A minibinder against the iron-sulfur subunit of ubiquinol-cytochrome c reductase

The target, this subunit from Hyphomicrobiales: MNPDASAQALASIEVDLAPVEVGQAITVMWRGKPIFIRHRTDKEIEEAKEVPMSELRDQDARNPNVDANAPATDANRTAEGKEPWLIMIGICTHLGCIPKGQAPGDNKGEYGGWFCPCHGSQYDTAGRIRKGPAPENLWIPPYEFTSDTKIKIG

The starting binder, 69 residues long: QKRVDAKVKSVQDALDFLDEVDDDAIVNVFFVDPKGNPIELNMTKKNAFAFLKTNYPDEYEEFLERLAQ

This is the structural model for those sequences.
Amino acid sequence: MNPDASAQALASIEVDLAPVEVGQAITVMWRGKPIFIRHRTDKEIEEAKEVPMSELRDQDARNPNVDANAPATDANRTAEGKEPWLIMIGICTHLGCIPKGQAPGDNKGEYGGWFCPCHGSQYDTAGRIRKGPAPENLWIPPYEFTSDTKIKIG
Amino acid sequence: QKRVDAKVKSVQDALDFLDEVDDDAIVNVFFVDPKGNPIELNMTKKNAFAFLKTNYPDEYEEFLERLAQ
Repeated sequence: MNPDASAQALASIEVDLAPVEVGQAITVMWRGKPIFIRHRTDKEIEEAKEVPMSELRDQDARNPNVDANAPATDANRTAEGKEPWLIMIGICTHLGCIPKGQAPGDNKGEYGGWFCPCHGSQYDTAGRIRKGPAPENLWIPPYEFTSDTKIKIG
Repeated sequence: QKRVDAKVKSVQDALDFLDEVDDDAIVNVFFVDPKGNPIELNMTKKNAFAFLKTNYPDEYEEFLERLAQ
């Protein structure tokens, strides 16, 4: 058994995102959870911003990095000045399956984001629940940018 | 553009896989980094090499030394 792996699962992870170009994605594991990191296109950002709050099932940002009652706007689901970067916990809020949408060619559902294959939950380009049984938006992990391109999760 | 997938155990194995795929490949590469963190990349071969060079420079240099042998 590798005790360093167990210790790192409880600690923070640092990643330099500079090589992740627009439209690309990575997944890193933190505390046993897949963290989806996507460098969003302008279209994806625009689509997220155009969704009226009245159309959102879950109007909570689900983001520990902002005020507890922050509404689920795209701005409240990203870091200020880093709007192309969507960082979220890739665990469907229904029963914990892993949504598809990170890999090229994945089913992104009707809302262009992520599609959970277990029961058909569909998330938009800001990771917000739009269709299917999941009750909540995909959660944002605690994270911060420590430089222009480097993040620390946890 | 054809996606080529790999699930490997290390940064070195990820570099070896990338070296063997077509230069214009889109890759989905799962590996475990030196700290034991699983990482999955969804990008071009070029950007995947850049990611490994930027985030794991010692492993990248070892890979280059192996190629030079």

The site centres on a target strand running from Q24 to M29. The binder lays its third strand alongside it, with P38, E40 and N42 making backbone hydrogen bonds to target M29, T27 and A25. On one side, the binder's second helix covers target V15, D16, P19, V20 and I26. On the other, binder R3, I26 and N42 meet the target loop around P104.

Nothing here is measured in the lab: both the structures and the effects of substitutions are computed. Each mutant is compared with the parent, meaning the best design so far, and all substitutions are in the binder.

1. R3F/F51W is expected to be a much weaker binder. In the parent, R3 lies against target P104, hydrogen bonds to its backbone and forms a salt bridge with target D106, while F51 sits among target V15, P19, V20 and I26. The mutant cannot be placed reliably, so its contacts are unknown. Tryptophan may be too large for that hydrophobic patch, but the two changes cannot be separated.

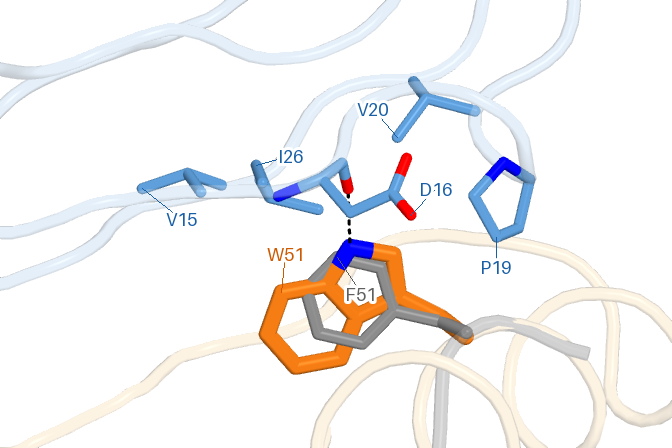
F51W beside target V15, D16, P19, V20 and I26, with the old side chain gray, the new one orange and target residues blue. Here and below, any dashes link polar atoms that lie close in one sampled model; the text follows the consensus of the predictions, so the two can differ.

2. With K35H/T44Y, predicted affinity is far lower. Loop position 35 has no lasting contact as either residue, and strand position 44 only grazes target Q24 in both designs. Elsewhere, R3 loses its salt bridge to target D106 and N42 its packing against target A25, while N47 gains a hydrogen bond to the target P19 backbone. The substituted residues' own contacts do not explain the drop.

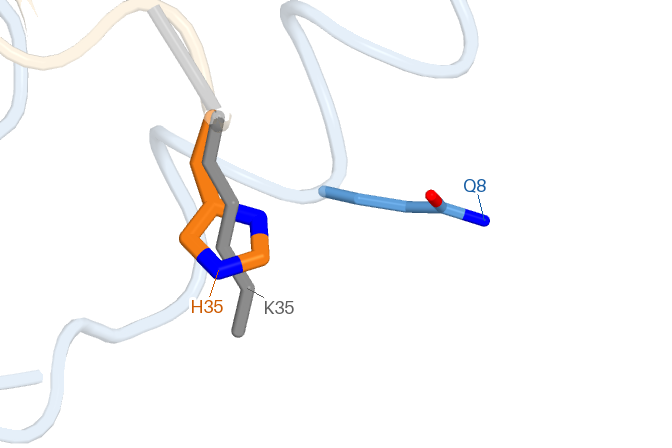
K35H, with target Q8.

3. R3I/I26M is predicted to strengthen binding, and this mutant becomes the parent. Both positions, on the binder's first and second strands, still rest against target P104, although isoleucine gives up the arginine's hydrogen bond and salt bridge. N42 also loses touch with that proline, and N47 loses its hydrogen bond to target E21. Nonpolar side chains may fit the proline ring well enough to outweigh these losses, though neither substitution can be credited alone.

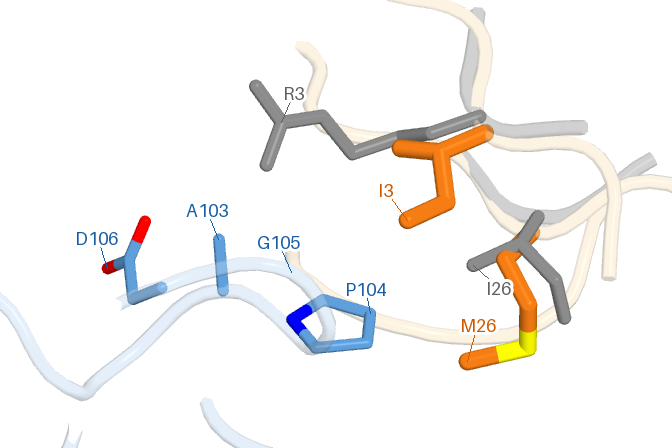
R3I and I26M near target A103, P104, G105 and D106.

4. For M26L/N42R, the predicted effect is strongly negative. Leucine still touches target P104, and arginine keeps contact with target Q102 and A103 while adding a salt bridge to D106. However, position 42 loses both its packing and its backbone hydrogen bond with target A25. Binder I3, M43 and A50 come away from target P104, V20 and P19, respectively, while N37 settles against target I13. The salt bridge may come at the expense of strand pairing.

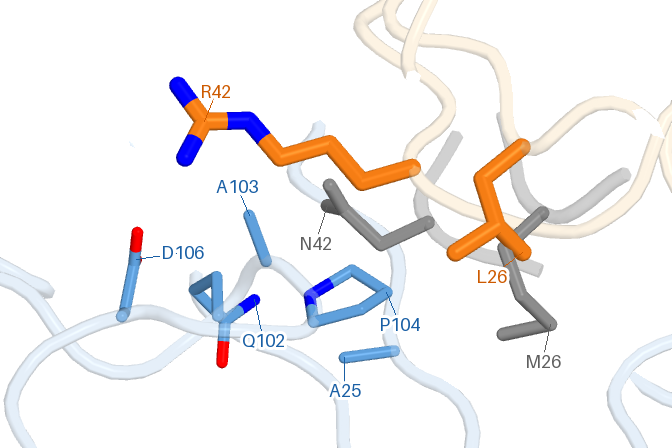
N42R and M26L with target A25, Q102, A103, P104 and D106.

5. N37L/F51Y is expected to hurt. Position 37, at the start of the pairing strand, only skims target I13 and M29 as either residue. Tyrosine keeps the phenylalanine's contacts with target V15, P19, V20 and I26, so no lost packing accounts for the result. One possibility is that its hydroxyl is poorly accommodated in such nonpolar surroundings.

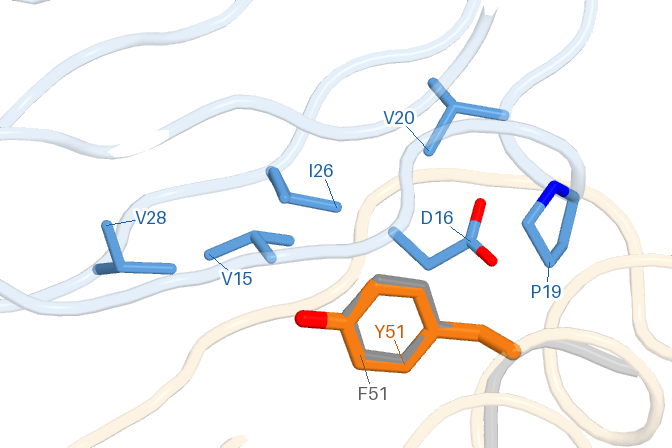
F51Y among target V15, D16, P19, V20, I26 and V28.

6. N42V/M43L is predicted to weaken binding sharply. Valine preserves the backbone hydrogen bond to target A25 but packs against A103 and P104, where asparagine covers A25, Q102 and A103. Leucine retains the methionine's contacts with target V20 and Q24 and adds I26, yet binder F51 loses target V20. Branched side chains may fit less well here, with the leucine perhaps crowding F51.

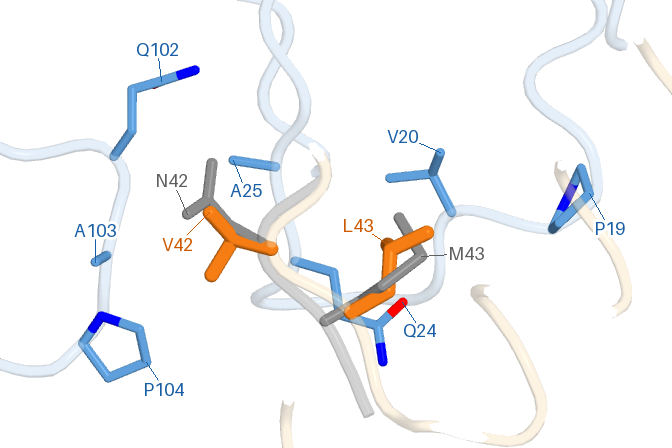
N42V and M43L with target P19, V20, Q24, A25, Q102, A103 and P104.

7. The I3V/F51Y mutant has lower predicted affinity. The shorter valine no longer holds contact with target P104, although N42 now reaches it. Tyrosine lies against target V15, P19 and I26 but misses V20. Both mutants carrying F51Y fall behind, which casts suspicion on the hydroxyl, though it is never tested alone.

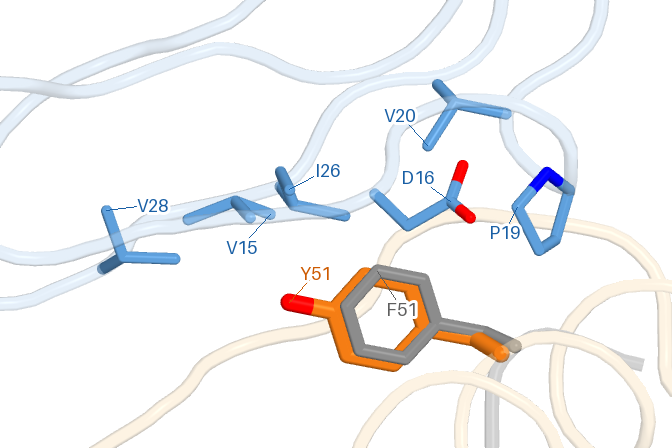
F51Y with target V15, D16, P19, V20, I26 and V28.

8. I3Y/N42F leaves predicted affinity about the same, and the parent is retained. Tyrosine takes over the contact with target P104. Phenylalanine keeps the backbone hydrogen bond to target A25 and the packing against A25, Q102 and A103, and extends to target I26. Both positions appear to have room for a ring, without evident benefit.

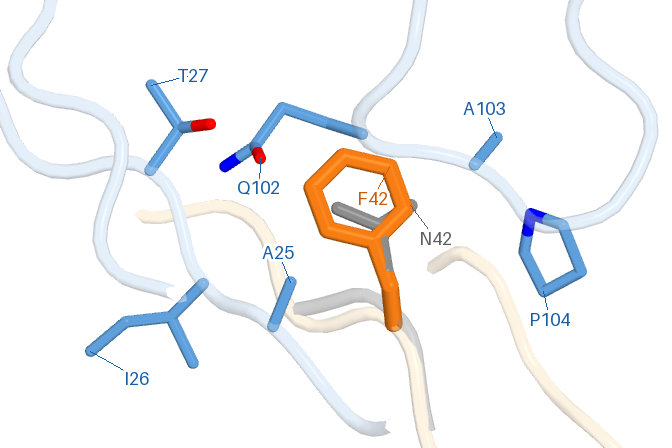
N42F beside target A25, I26, T27, Q102, A103 and P104.

9. I39V/E40T is expected to help, and both substitutions pass into the new parent. The contacts are unchanged: position 39 leans on target V28, and position 40 pairs its backbone with target T27. Valine and threonine both favor an extended backbone, so the pairing strand may be better prepared to bind, or removing the glutamate's charge may matter. The contacts do not settle it.

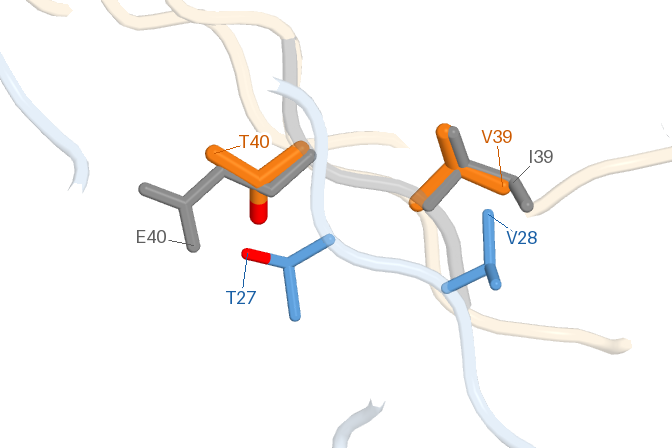
E40T and I39V opposite target T27 and V28.

10. M43F/N55D is expected to be a far weaker binder. The parent's M43 fits against target V20 and Q24, and its N55 touches target D16 and hydrogen bonds to that residue's backbone. No dependable binding arrangement emerges for the mutant. A rigid ring may not fit where methionine does, and aspartate brings a negative charge next to target D16 while lacking asparagine's side-chain hydrogen bond donor. Either could be responsible.

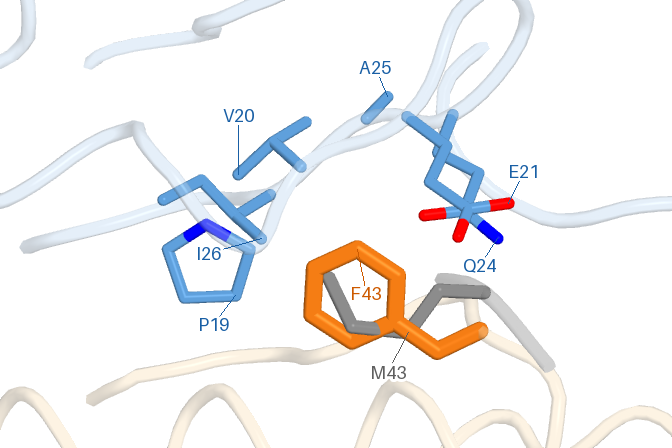
M43F with target P19, V20, E21, Q24, A25 and I26.

11. For V4A/K35D, the predicted effect is roughly neutral, so neither is kept. Position 4 in the first strand and position 35 in a loop stay clear of the target, and V39 loses its contact with target V28 without apparent cost. Tolerance of a charge reversal at 35 hints that T44Y is the problem in mutant 2, but does not prove it.

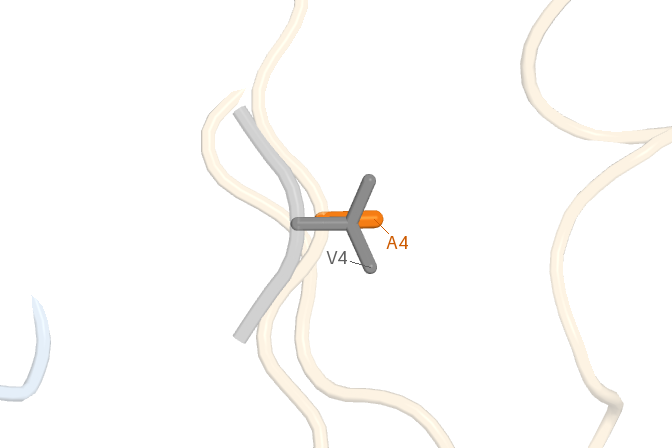
V4A, with no target residue close enough to draw.

12. V32I/A48S is expected to make little difference, and the parent stands. Neither position, in the second strand and second helix respectively, makes a persistent target contact before or after. M43 gains contact with target I26, while V39 and T54 lose target V28 and P19. These small changes away from the interface appear to be tolerated.

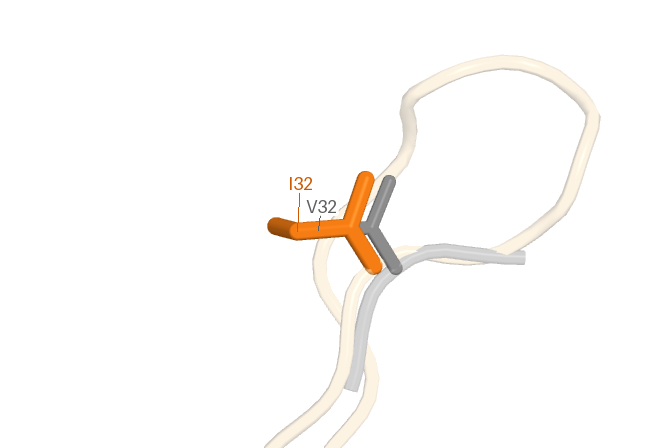
V32I, with no target residue near enough to be shown.

13. L41K/N42M is predicted to weaken binding greatly. In the parent, L41 rests against target I26, and N42 pairs with target A25 and touches Q102 and A103. The mutant's placement is too uncertain to read contacts from. Putting a charged lysine against a hydrophobic residue in the middle of the interface is a plausible cause, although the methionine may contribute.

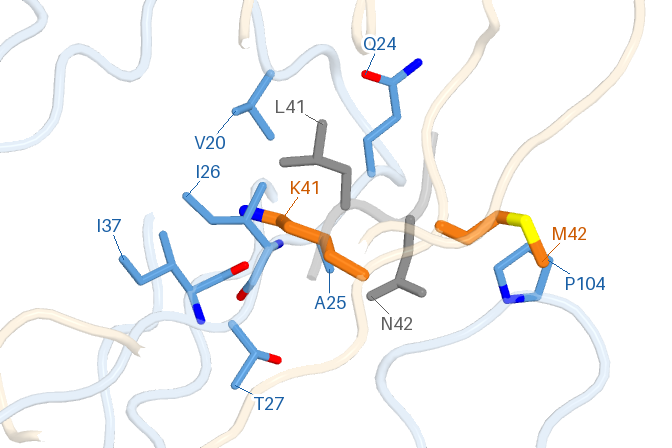
N42M and L41K, laid onto the parent's pose, with target V20, Q24, A25, I26, T27, I37 and P104.

14. With A50L/F51I, predicted affinity falls steeply. Leucine touches target P19 just as alanine does. Isoleucine keeps target P19 and V20 but no longer reaches V15 or I26, and binder M43 loses target V20. This suggests that hydrophobicity alone is not enough at 51 and that the phenyl ring's reach matters, though added bulk at 50 could also interfere.

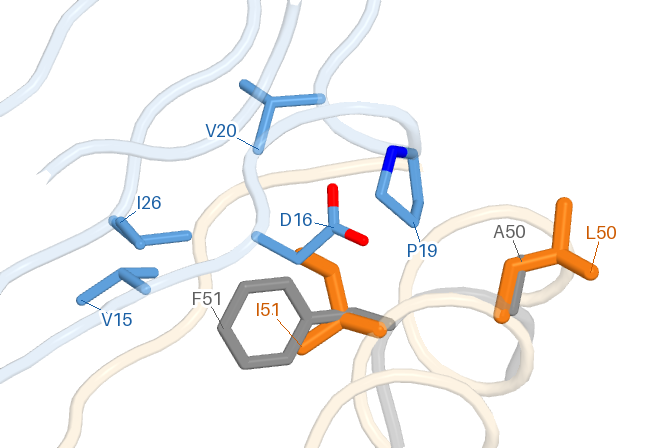
F51I and A50L with target V15, D16, P19, V20 and I26.

15. A25S/T40Q is predicted to bind about as well as the parent and is not carried forward. Binder position 25, in a loop, stays off the target. Glutamine keeps the backbone pairing with target T27 and adds another hydrogen bond to it, while N42 gains target P104 and V39 loses target V28. The extra bond brings no net gain, and threonine does not seem uniquely suited to position 40.

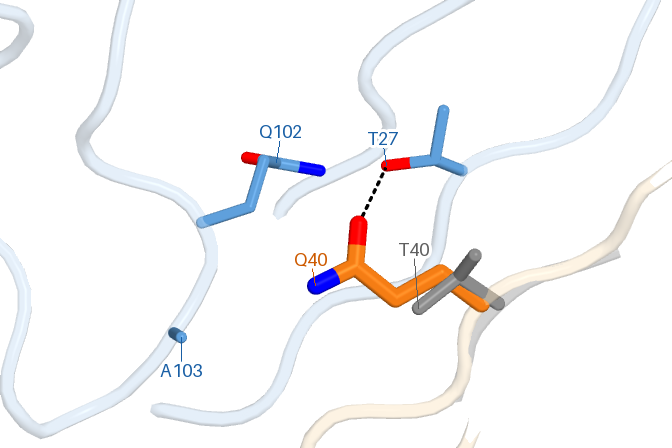
T40Q near target T27, Q102 and A103.

16. N42H/T44S has essentially no predicted effect, leaving the parent in place. Histidine preserves the asparagine's contacts, adds packing against target I26 and hydrogen bonds to target T27. Serine, like threonine, only brushes target Q24. Binder N28 also reaches target A103, and N47 bonds to the target P19 backbone. As in mutant 8, a ring at 42 adds contacts without a predicted advantage.

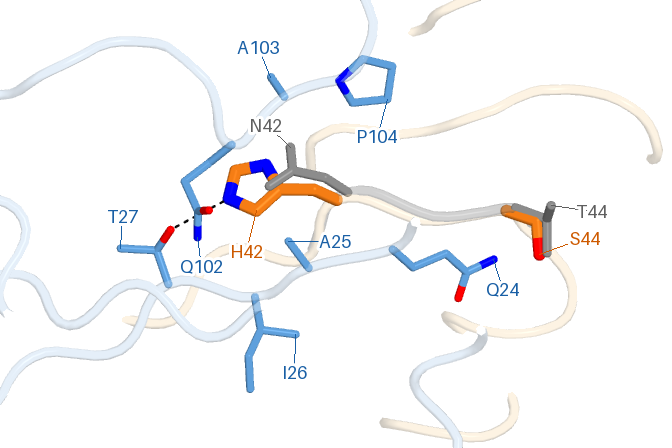
N42H and T44S with target Q24, A25, I26, T27, Q102, A103 and P104.

The best design overall is mutant 9, which carries R3I/I26M/I39V/E40T. It has a confidently modelled interface and is expected to be a stronger binder than the starting design.

Its sequence: QKIVDAKVKSVQDALDFLDEVDDDAMVNVFFVDPKGNPVTLNMTKKNAFAFLKTNYPDEYEEFLERLAQ

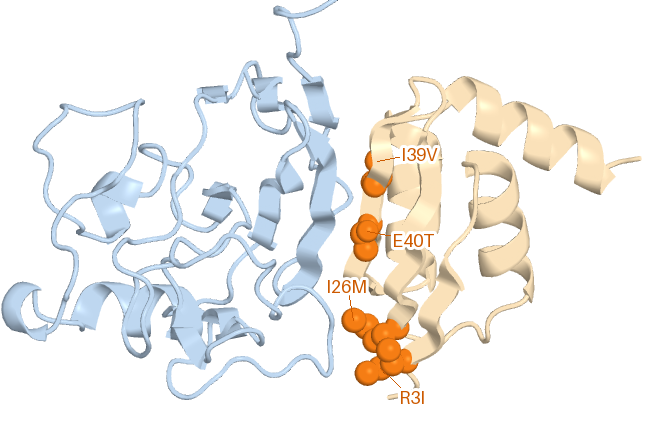
The final complex, with the target pale blue, the binder pale orange and side chains that differ from the start as orange spheres.

What this target appears to want is a paired strand with nonpolar packing on either side. Since every mutant changes two residues, preferences at single positions remain inferences.

Along the strand, the predictions favor keeping the backbone bonds from binder positions 40 and 42 to target T27 and A25. Valine at 39 with threonine or glutamine at 40 does well. Asparagine, phenylalanine and histidine all serve at 42, whereas arginine, valine and methionine there appear only in much weaker predicted binders.

Over the target's hydrophobic patch of V15, P19, V20 and I26, the predictions favor binder L41, M43 and F51, with A50 and T54 beside target P19, and the neutral amides N47 and N55 bonding to target Q24 and D16. Against target P104, they favor isoleucine at 3 together with methionine at 26, and a salt bridge to target D106 is dispensable.

The predictions argue against a charge at 41, an acid at 55, tyrosine at 44, leucine or phenylalanine at 43, and tryptophan, tyrosine or isoleucine at 51. They also give little reason to add contacts for their own sake, particularly if the strand pairing or the fit of F51 is disturbed.